Reading a Binder for an Acyltransferase, One Mutation at a Time

The target is an acyltransferase from Hungatella, an enzyme of the family that moves acyl groups between molecules. The sequence shown may be one domain of it.

Target sequence: MFRNVVQNRIAASYLMPWFMRRGIYNLLGNSISTSEISPHCFLGGYRLQLGKDTFISYQCFFDLTAPVILGEKCRVAFQTTFITSTHELGGGGMRAGDGLAEPIVIGNGVWIGARATILPGVTVGDGAVIGAGAVVVSDCEADCIYAGVPARKIRKIEE

The binder is a small protein of 65 residues, built from three helices.

Starting binder sequence: SDETEEEKQERQLKAFLDFIKEVAKLADNGDLTLENVLKLFKKYSKDADDEFRYYYAVFIVQLFN

In silico complex, binder last:
Amino acid sequence: MFRNVVQNRIAASYLMPWFMRRGIYNLLGNSISTSEISPHCFLGGYRLQLGKDTFISYQCFFDLTAPVILGEKCRVAFQTTFITSTHELGGGGMRAGDGLAEPIVIGNGVWIGARATILPGVTVGDGAVIGAGAVVVSDCEADCIYAGVPARKIRKIEE
Amino acid sequence: SDETEEEKQERQLKAFLDFIKEVAKLADNGDLTLENVLKLFKKYSKDADDEFRYYYAVFIVQLFN
């Protein structure tokens, strides 16, 4: 109760400047470097890790049953959802069987569009781009653009 | 004092975070009351400027609201 109120009501508030928000999150067990998290995000635990200069926009949701790790210089647009928990497929009497948790690992320089959803156990390679509204169900290759539901590779980014 | 503005902010932030840590201990021990939190506030905020006194107030109000 207390730690959830402090994290998700108090620290998440527009009334808290970013350096205080970061300080409170880290006090509670997260590992947030020189990055910014916008107000009104929800952290469903204390296993968020953000590398330097990563930016998280408004109203992102972090299911932290397992760790969510983002590298350096990422940009995460508003209302992106990270889901680390699921269930084994159960019998017909109860399809949500035993609980499972798998971490999400996002590399460096990744750009995630608004309202994207990242599923448990996904790794997103460095420099990948995830289109707005995409549902990422499997790993994404570095320097590629993924989009859609389920997300599919659109193309490799050529420099 | 010879404290820079940056050093002043860091000192005040550390005091505020230490205050929250002690409030967490009150919660863990079943002693989370407004009276006990206000005692911690007086202890940790004695050198706080007006900006940080505001952050203490926001924290306390939202904790018990």

Everything said here about structure and binding comes from computation, and none of it has been measured in the laboratory.

The site on the target is mostly greasy. Its helices offer F2, V5, V6, I10, F19, M20, I24 and L27, along with R3, R9, W18 and G23, and a loop adds S13, L15, M16 and P17. The positive charges of R3 and R9 sit among these oily neighbors. The starting binder meets this surface with helix 1 and helix 3. From helix 1, F16, L17 and I20 lie against the M20 to L27 stretch, V23, A24 and A27 rest on F2, and D28 pairs with R3. From helix 3, F52, Y55, V58 and F59 cover the other side. Helix 2 makes no steady contact with the target.

Each trial below changes the current lead, meaning the best design so far. Before reading each answer, try to settle on one of your own.

Trial 1
Q: Will the target be bound less tightly after Q62->L, a mutation near the end of the binder's helix 3?
A: No, more tightly, by prediction, and this variant becomes the current lead. In the starting design Q62 lies against the target's I10, and L62 keeps that contact. A likely reason is that a greasy leucine suits a greasy isoleucine better than a polar glutamine does.

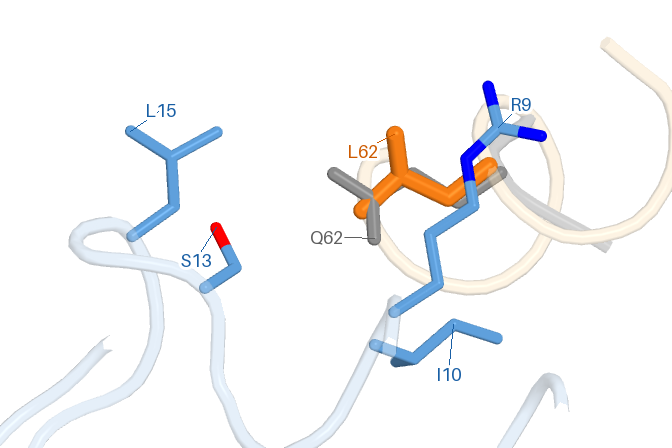
Close-up of Q62->L, with the old side chain in gray, the new one in orange and the target's R9, I10, S13 and L15 in blue. The close-ups each come from a single predicted structure, whose polar contacts are dashed; the text goes by what most predictions agree on, which may be fewer bonds.

Trial 2
Q: If we swap in the A27->L variant, on the binder's helix 1, does the binder hold onto the target any differently?
A: Yes, it is predicted to lose hold, and by a wide margin, so the current lead stays. A27 is a small residue resting on the target's F2. With L27 the model no longer settles on a trustworthy way for the two proteins to dock, so there are no new contacts to read. Perhaps the larger side chain has too little room beside F2.

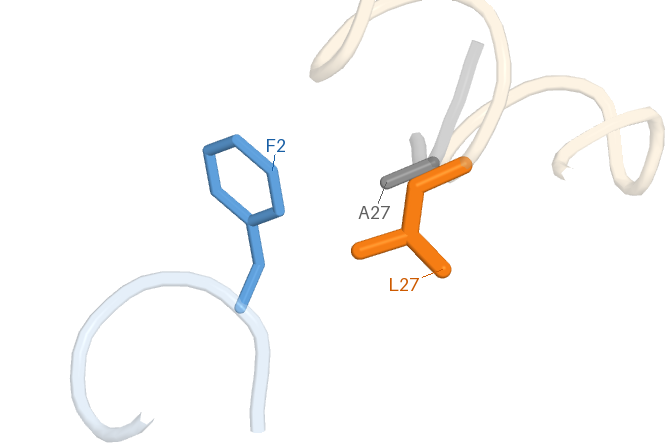
Close-up of A27->L, with the target's F2 drawn.

Trial 3
Q: True or false: the variant carrying both K21->F, on helix 1, and N65->S, at the binder's last residue, binds the target less tightly than the current lead does?
A: True, it is predicted to bind less tightly, and the lead is unchanged. K21 lies along the target's L27, but F21 hardly reaches it. At the other end, the backbone of residue 65 keeps its hydrogen bond to the target's R9, and the S65 side chain adds one of its own. The weakened contact at L27 may matter more than the added bond, but the two mutations come together, so neither can be blamed alone.

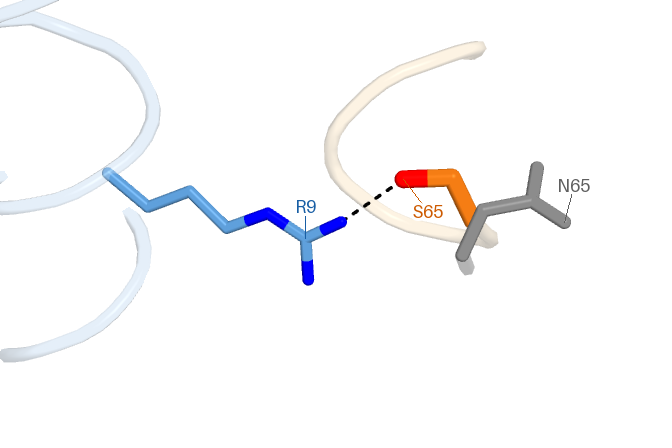
Close-up of N65->S, with the target's R9 drawn.

Trial 4
Q: Should I expect K43->E, on the binder's helix 2, to leave binding to the target intact, or change it?
A: Leave it intact, according to the prediction, and the current lead stays. Neither K43 nor E43 has a steady contact with the target. Reversing a charge here seems to matter little, which fits a side chain that takes no direct part in the interface.

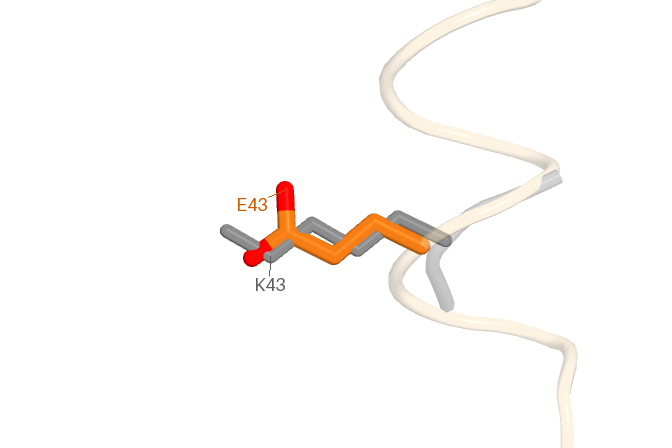
Close-up of K43->E, with no target residue near enough to be drawn.

Trial 5
Q: Will the target be bound less tightly after A15->P, in the binder's helix 1?
A: No, more tightly, the model predicts, and P15 is carried into the new lead. Neither A15 nor P15 touches the target steadily. The changes appear in neighboring parts of the binder: F16 now also reaches the target's I24, and F52 also reaches F19. Those extra greasy contacts may help, though nothing in the contacts shows how a proline at 15 would bring them about.

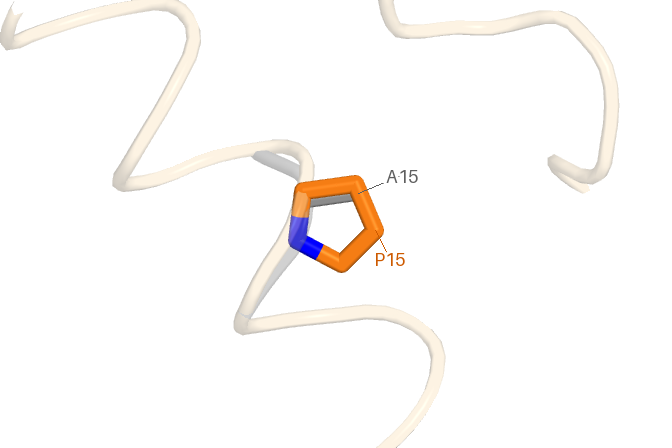
Close-up of A15->P, with no target residue near enough to be drawn.

Trial 6
Q: If we swap in the variant with Q9->W, on helix 1, and F59->M, on helix 3, does the binder hold onto the target any differently?
A: Yes, it is expected to lose hold badly, and the current lead stays. In the lead, Q9 lies against the target's F19, while F59 fills in against V6 and I10. With both mutations the model gives no dependable docked arrangement, so the fate of those contacts is unknown. Nor can the loss be assigned to W9 or to M59, since they are tried only as a pair.

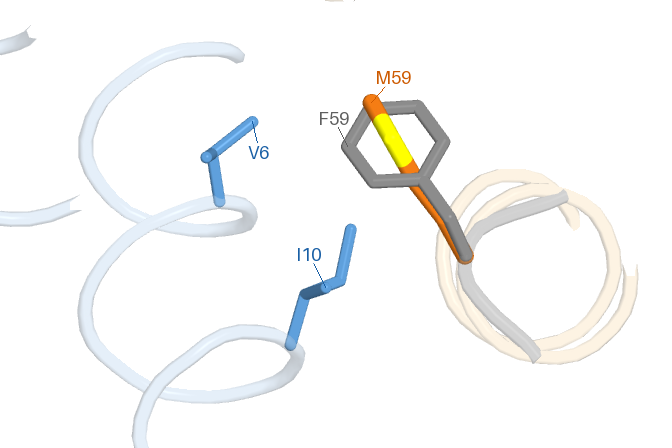
Close-up of F59->M, with the target's V6 and I10 drawn.

Trial 7
Q: True or false: the L62->S variant, which alters a helix 3 position changed earlier, binds the target less tightly than the current lead does?
A: True, it is predicted to bind far less tightly, and L62 is kept. S62 still touches the target's I10, but the backbone hydrogen bond from residue 62 to R9 is gone. F16 also loses I24, while F59 gains F2. Serine is smaller and more polar than leucine, so it probably offers I10 a poorer greasy partner.

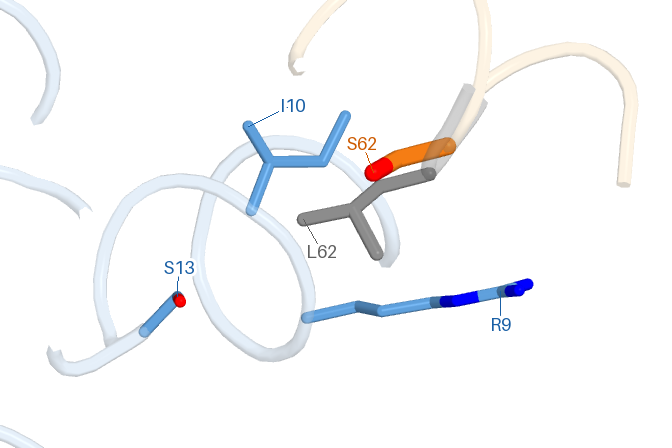
Close-up of L62->S, with the target's R9, I10 and S13 drawn.

Trial 8
Q: Should I expect L32->I, in the loop after the binder's helix 1, to leave binding to the target intact, or change it?
A: Change it, for the worse, by prediction, so the lead does not move. L32 lies against the target's F2, and I32 all but loses that contact. L17 picks up L27 elsewhere, which does not appear to make up for it. Both side chains are equally greasy in kind, so the difference probably lies in their shape.

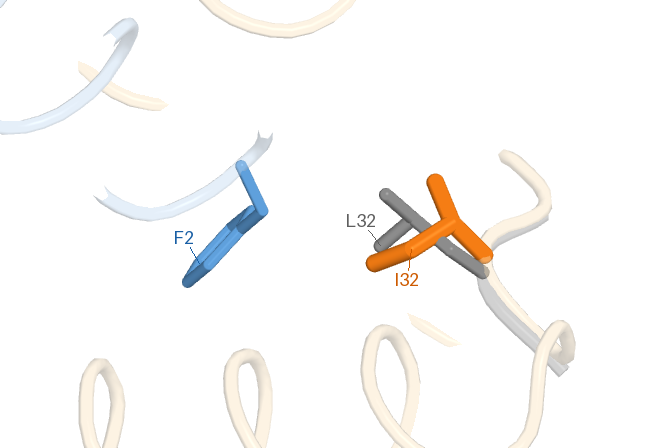
Close-up of L32->I, with the target's F2 drawn.

Trial 9
Q: Will the target be bound less tightly after L17->I, in the middle of the binder's helix 1?
A: Yes, much less tightly, in the model's prediction, and L17 stays in the lead. L17 sits against the target's G23 and I24. I17 keeps G23 and gains L27, but gives up I24. This is again a swap between two greasy residues of the same size, so shape is the likely issue, and the lost contact with I24 is a plausible part of the cost.

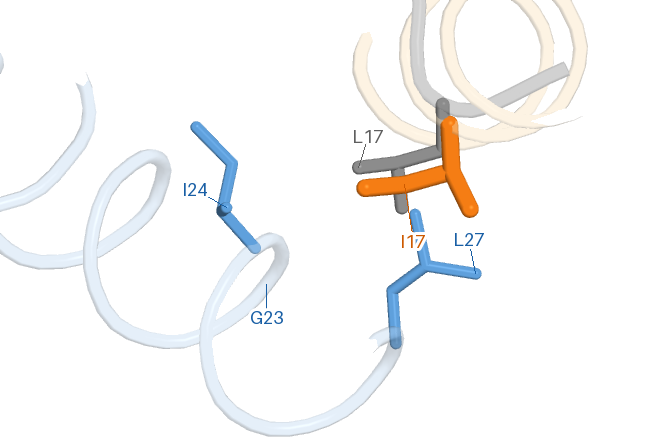
Close-up of L17->I, with the target's G23, I24 and L27 drawn.

Trial 10
Q: If we swap in the K42->E variant, on the binder's helix 2, does the binder hold onto the target any differently?
A: Yes, it is predicted to hold on better, and E42 joins the current lead. Neither the old lysine nor the new glutamate touches the target steadily, and no other contact changes. The contacts therefore leave this gain unexplained.

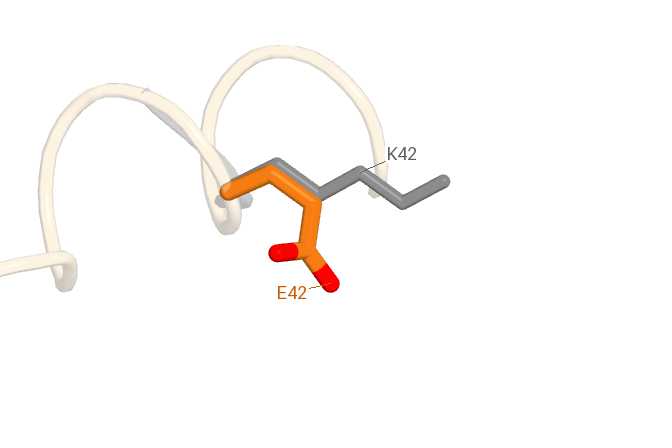
Close-up of K42->E, with no target residue near enough to be drawn.

Trial 11
Q: True or false: the variant with E51->R and A57->K, both on the binder's helix 3, binds the target less tightly than the current lead does?
A: False; it is predicted to bind more tightly, and both mutations enter the new lead. None of the four side chains, old or new, has a steady contact with the target. The one visible gain is at F16, which now also meets the target's M16. What links that to the new positive charges is unclear, and the pair cannot be separated.

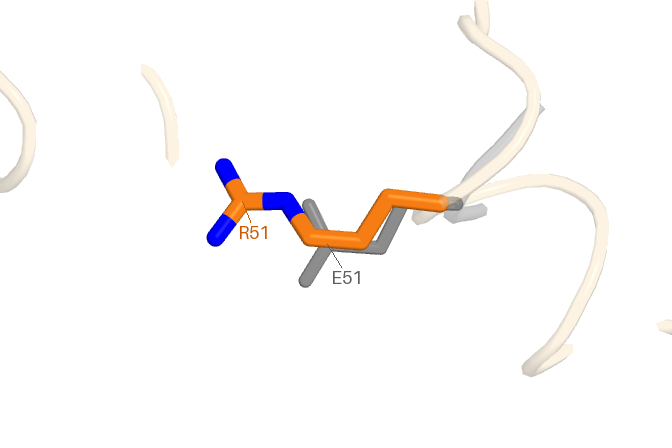
Close-up of E51->R, with no target residue near enough to be drawn.

Trial 12
Q: Should I expect L13->K, on helix 1, together with N65->D, at the binder's end, to leave binding to the target intact, or change it?
A: Change it, much for the worse, by prediction, and the lead stays. L13 lies against the target's M20 and G23. K13 keeps M20, loses G23 and brings a positive charge close to the target's R22, which is also positive. D65 trades a backbone hydrogen bond for a salt bridge with R9. F16 loses both M16 and I24. Repulsion between K13 and R22 may contribute, but the mutations are not tested apart.

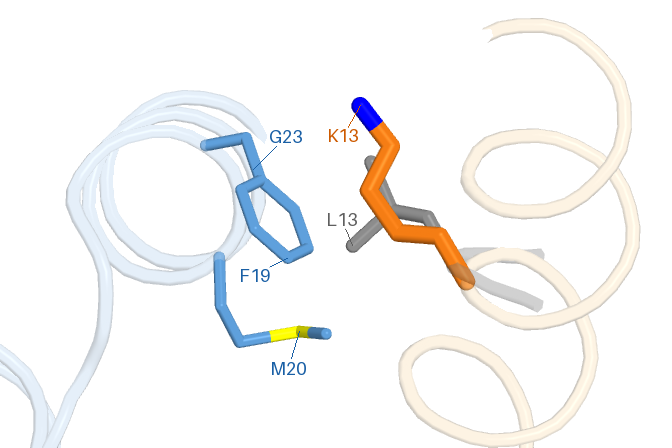
Close-up of L13->K, with the target's F19, M20 and G23 drawn.

Trial 13
Q: Will the target be bound less tightly after F59->Y, on the binder's helix 3?
A: Yes, far less tightly, as predicted, so F59 remains. Y59 still lies against the target's V6 and I10, just as F59 does. The losses are elsewhere: D28 no longer pairs with R3, and V58 no longer meets M16. Tyrosine adds a polar hydroxyl to the ring, which may sit poorly in such greasy surroundings.

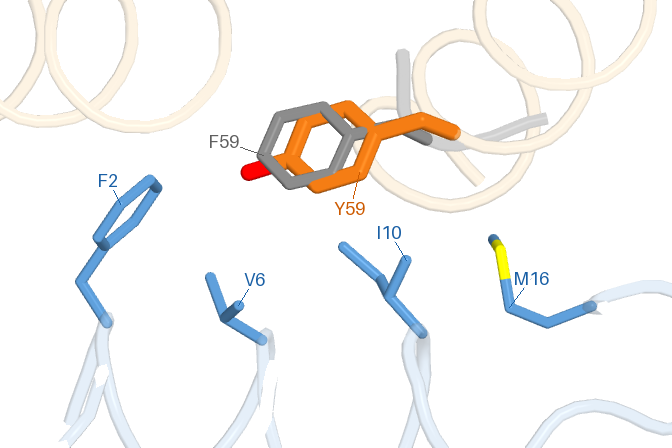
Close-up of F59->Y, with the target's F2, V6, I10 and M16 drawn.

Trial 14
Q: If we swap in the variant with Q9->L, on helix 1, and N65->G, at the binder's end, does the binder hold onto the target any differently?
A: Yes, it is predicted to lose hold by a wide margin, and the current lead stands. L9 keeps Q9's contact with the target's F19. G65, however, nearly loses R9, to which the backbone of N65 makes a hydrogen bond, and F16 loses M16. The weakened link to R9 is a reasonable suspect, but the shared trial leaves L9 under suspicion too.

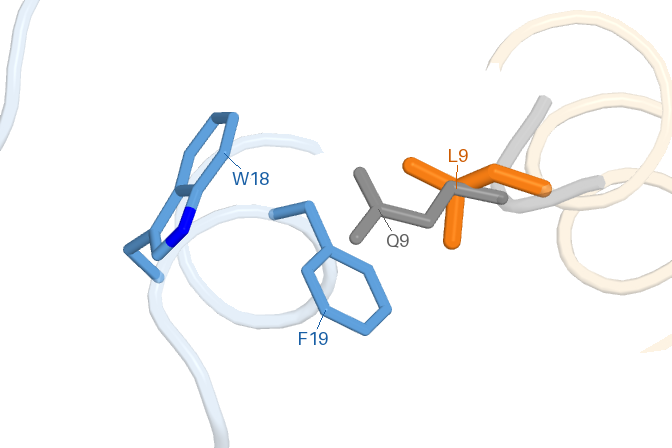
Close-up of Q9->L, with the target's W18 and F19 drawn.

Trial 15
Q: True or false: the L17->S variant, on the binder's helix 1, binds the target less tightly than the current lead does?
A: True, it is predicted to bind far less tightly, and L17 is kept. In the lead, L17 touches the target's G23, I24 and L27, while S17 holds only L27. F16 also loses M16, and F52 loses M20. A small polar serine is likely a poor replacement in this greasy patch. As with I17, the contact with I24 disappears.

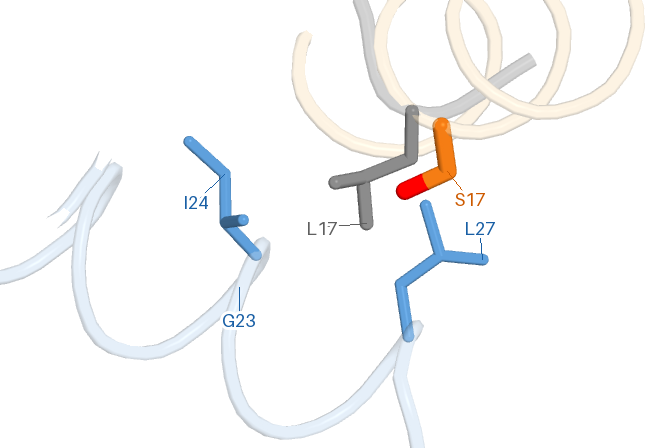
Close-up of L17->S, with the target's G23, I24 and L27 drawn.

Trial 16
Q: Should I expect F52->Y and F59->T, both on the binder's helix 3, to leave binding to the target intact, or change it?
A: Change it, greatly for the worse, by prediction, and the lead is unchanged. Y52 keeps F52's contacts with the target's F19 and M20. T59 keeps I10 but loses V6. L62 gains R9, while I20 loses I24. Threonine is smaller and more polar than phenylalanine, so it probably covers the greasy surface less well, though Y52 may share in the loss.

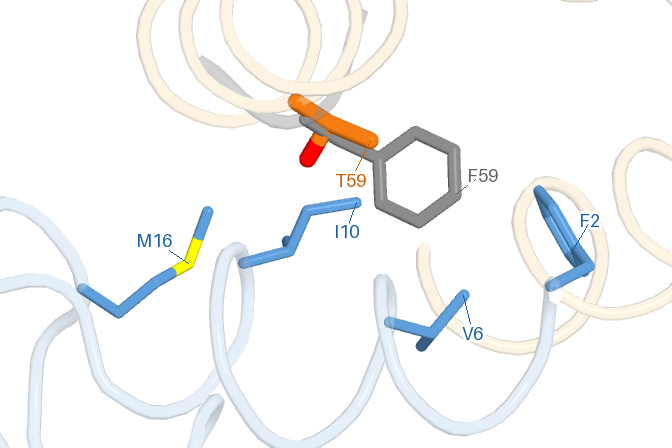
Close-up of F59->T, with the target's F2, V6, I10 and M16 drawn.

Trial 17
Q: Will the target be bound less tightly after A24->E, on the binder's helix 1?
A: No, about equally tightly, the prediction says, so the current lead stays. A24 rests on the target's F2. E24 keeps that contact and forms a salt bridge with R3, but D28 loses its own salt bridge with R3, and F16 loses M16. The new charge pair seems to replace the old one rather than add to it.

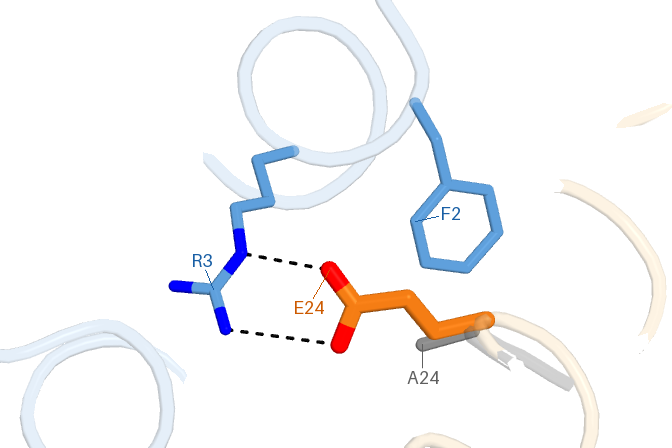
Close-up of A24->E, with the target's F2 and R3 drawn.

The best design overall is the lead left standing after this last trial. It carries Q62->L, A15->P, K42->E, E51->R and A57->K, and it is predicted to bind far better than the starting design.

Final binder sequence: SDETEEEKQERQLKPFLDFIKEVAKLADNGDLTLENVLKLFEKYSKDADDRFRYYYKVFIVLLFN

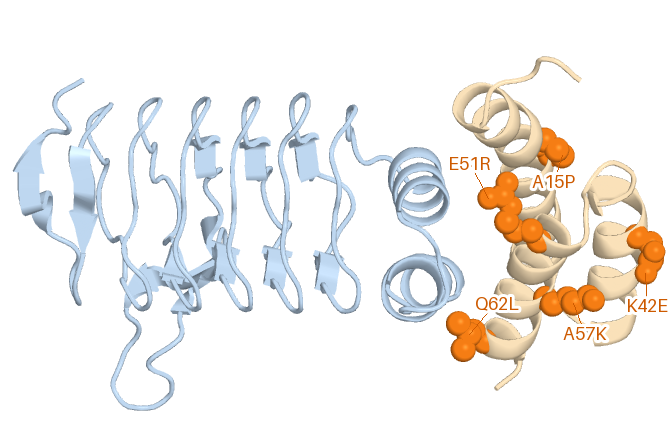
The whole final complex, with the target in pale blue, the binder in pale orange and the side chains that differ from the start as orange spheres.

What does this target want from a binder? The predictions favor a greasy face on helices 1 and 3, with its shape closely kept. L17 is the clearest case: both isoleucine and serine are predicted to be much worse there, and both lose I24. At 62, leucine is favored over glutamine and serine, in keeping with its greasy neighbor I10. At 59, phenylalanine is favored; tyrosine alone is predicted to be far worse, and methionine and threonine fail only alongside other mutations.

Around F2, the predictions favor a small residue at 27 and leucine at 32. Position 24 takes alanine or glutamate about equally well. One acidic partner for R3 seems useful, but moving the charge from 28 to 24 brings no predicted gain.

Some lessons stay tentative. Lysine at 13 looks risky near R22, and the backbone bond from residue 65 to R9 looks worth keeping, but every trial at 13 or 65 includes a second mutation. The same doubt covers 9, 21 and 52.

Finally, positions without target contact still deserve attention. Changes at 15 and 42, and the pair at 51 and 57, are predicted to help, while the one at 43 does nothing noticeable. The contacts do not fully explain why, so such sites are better tested than reasoned away.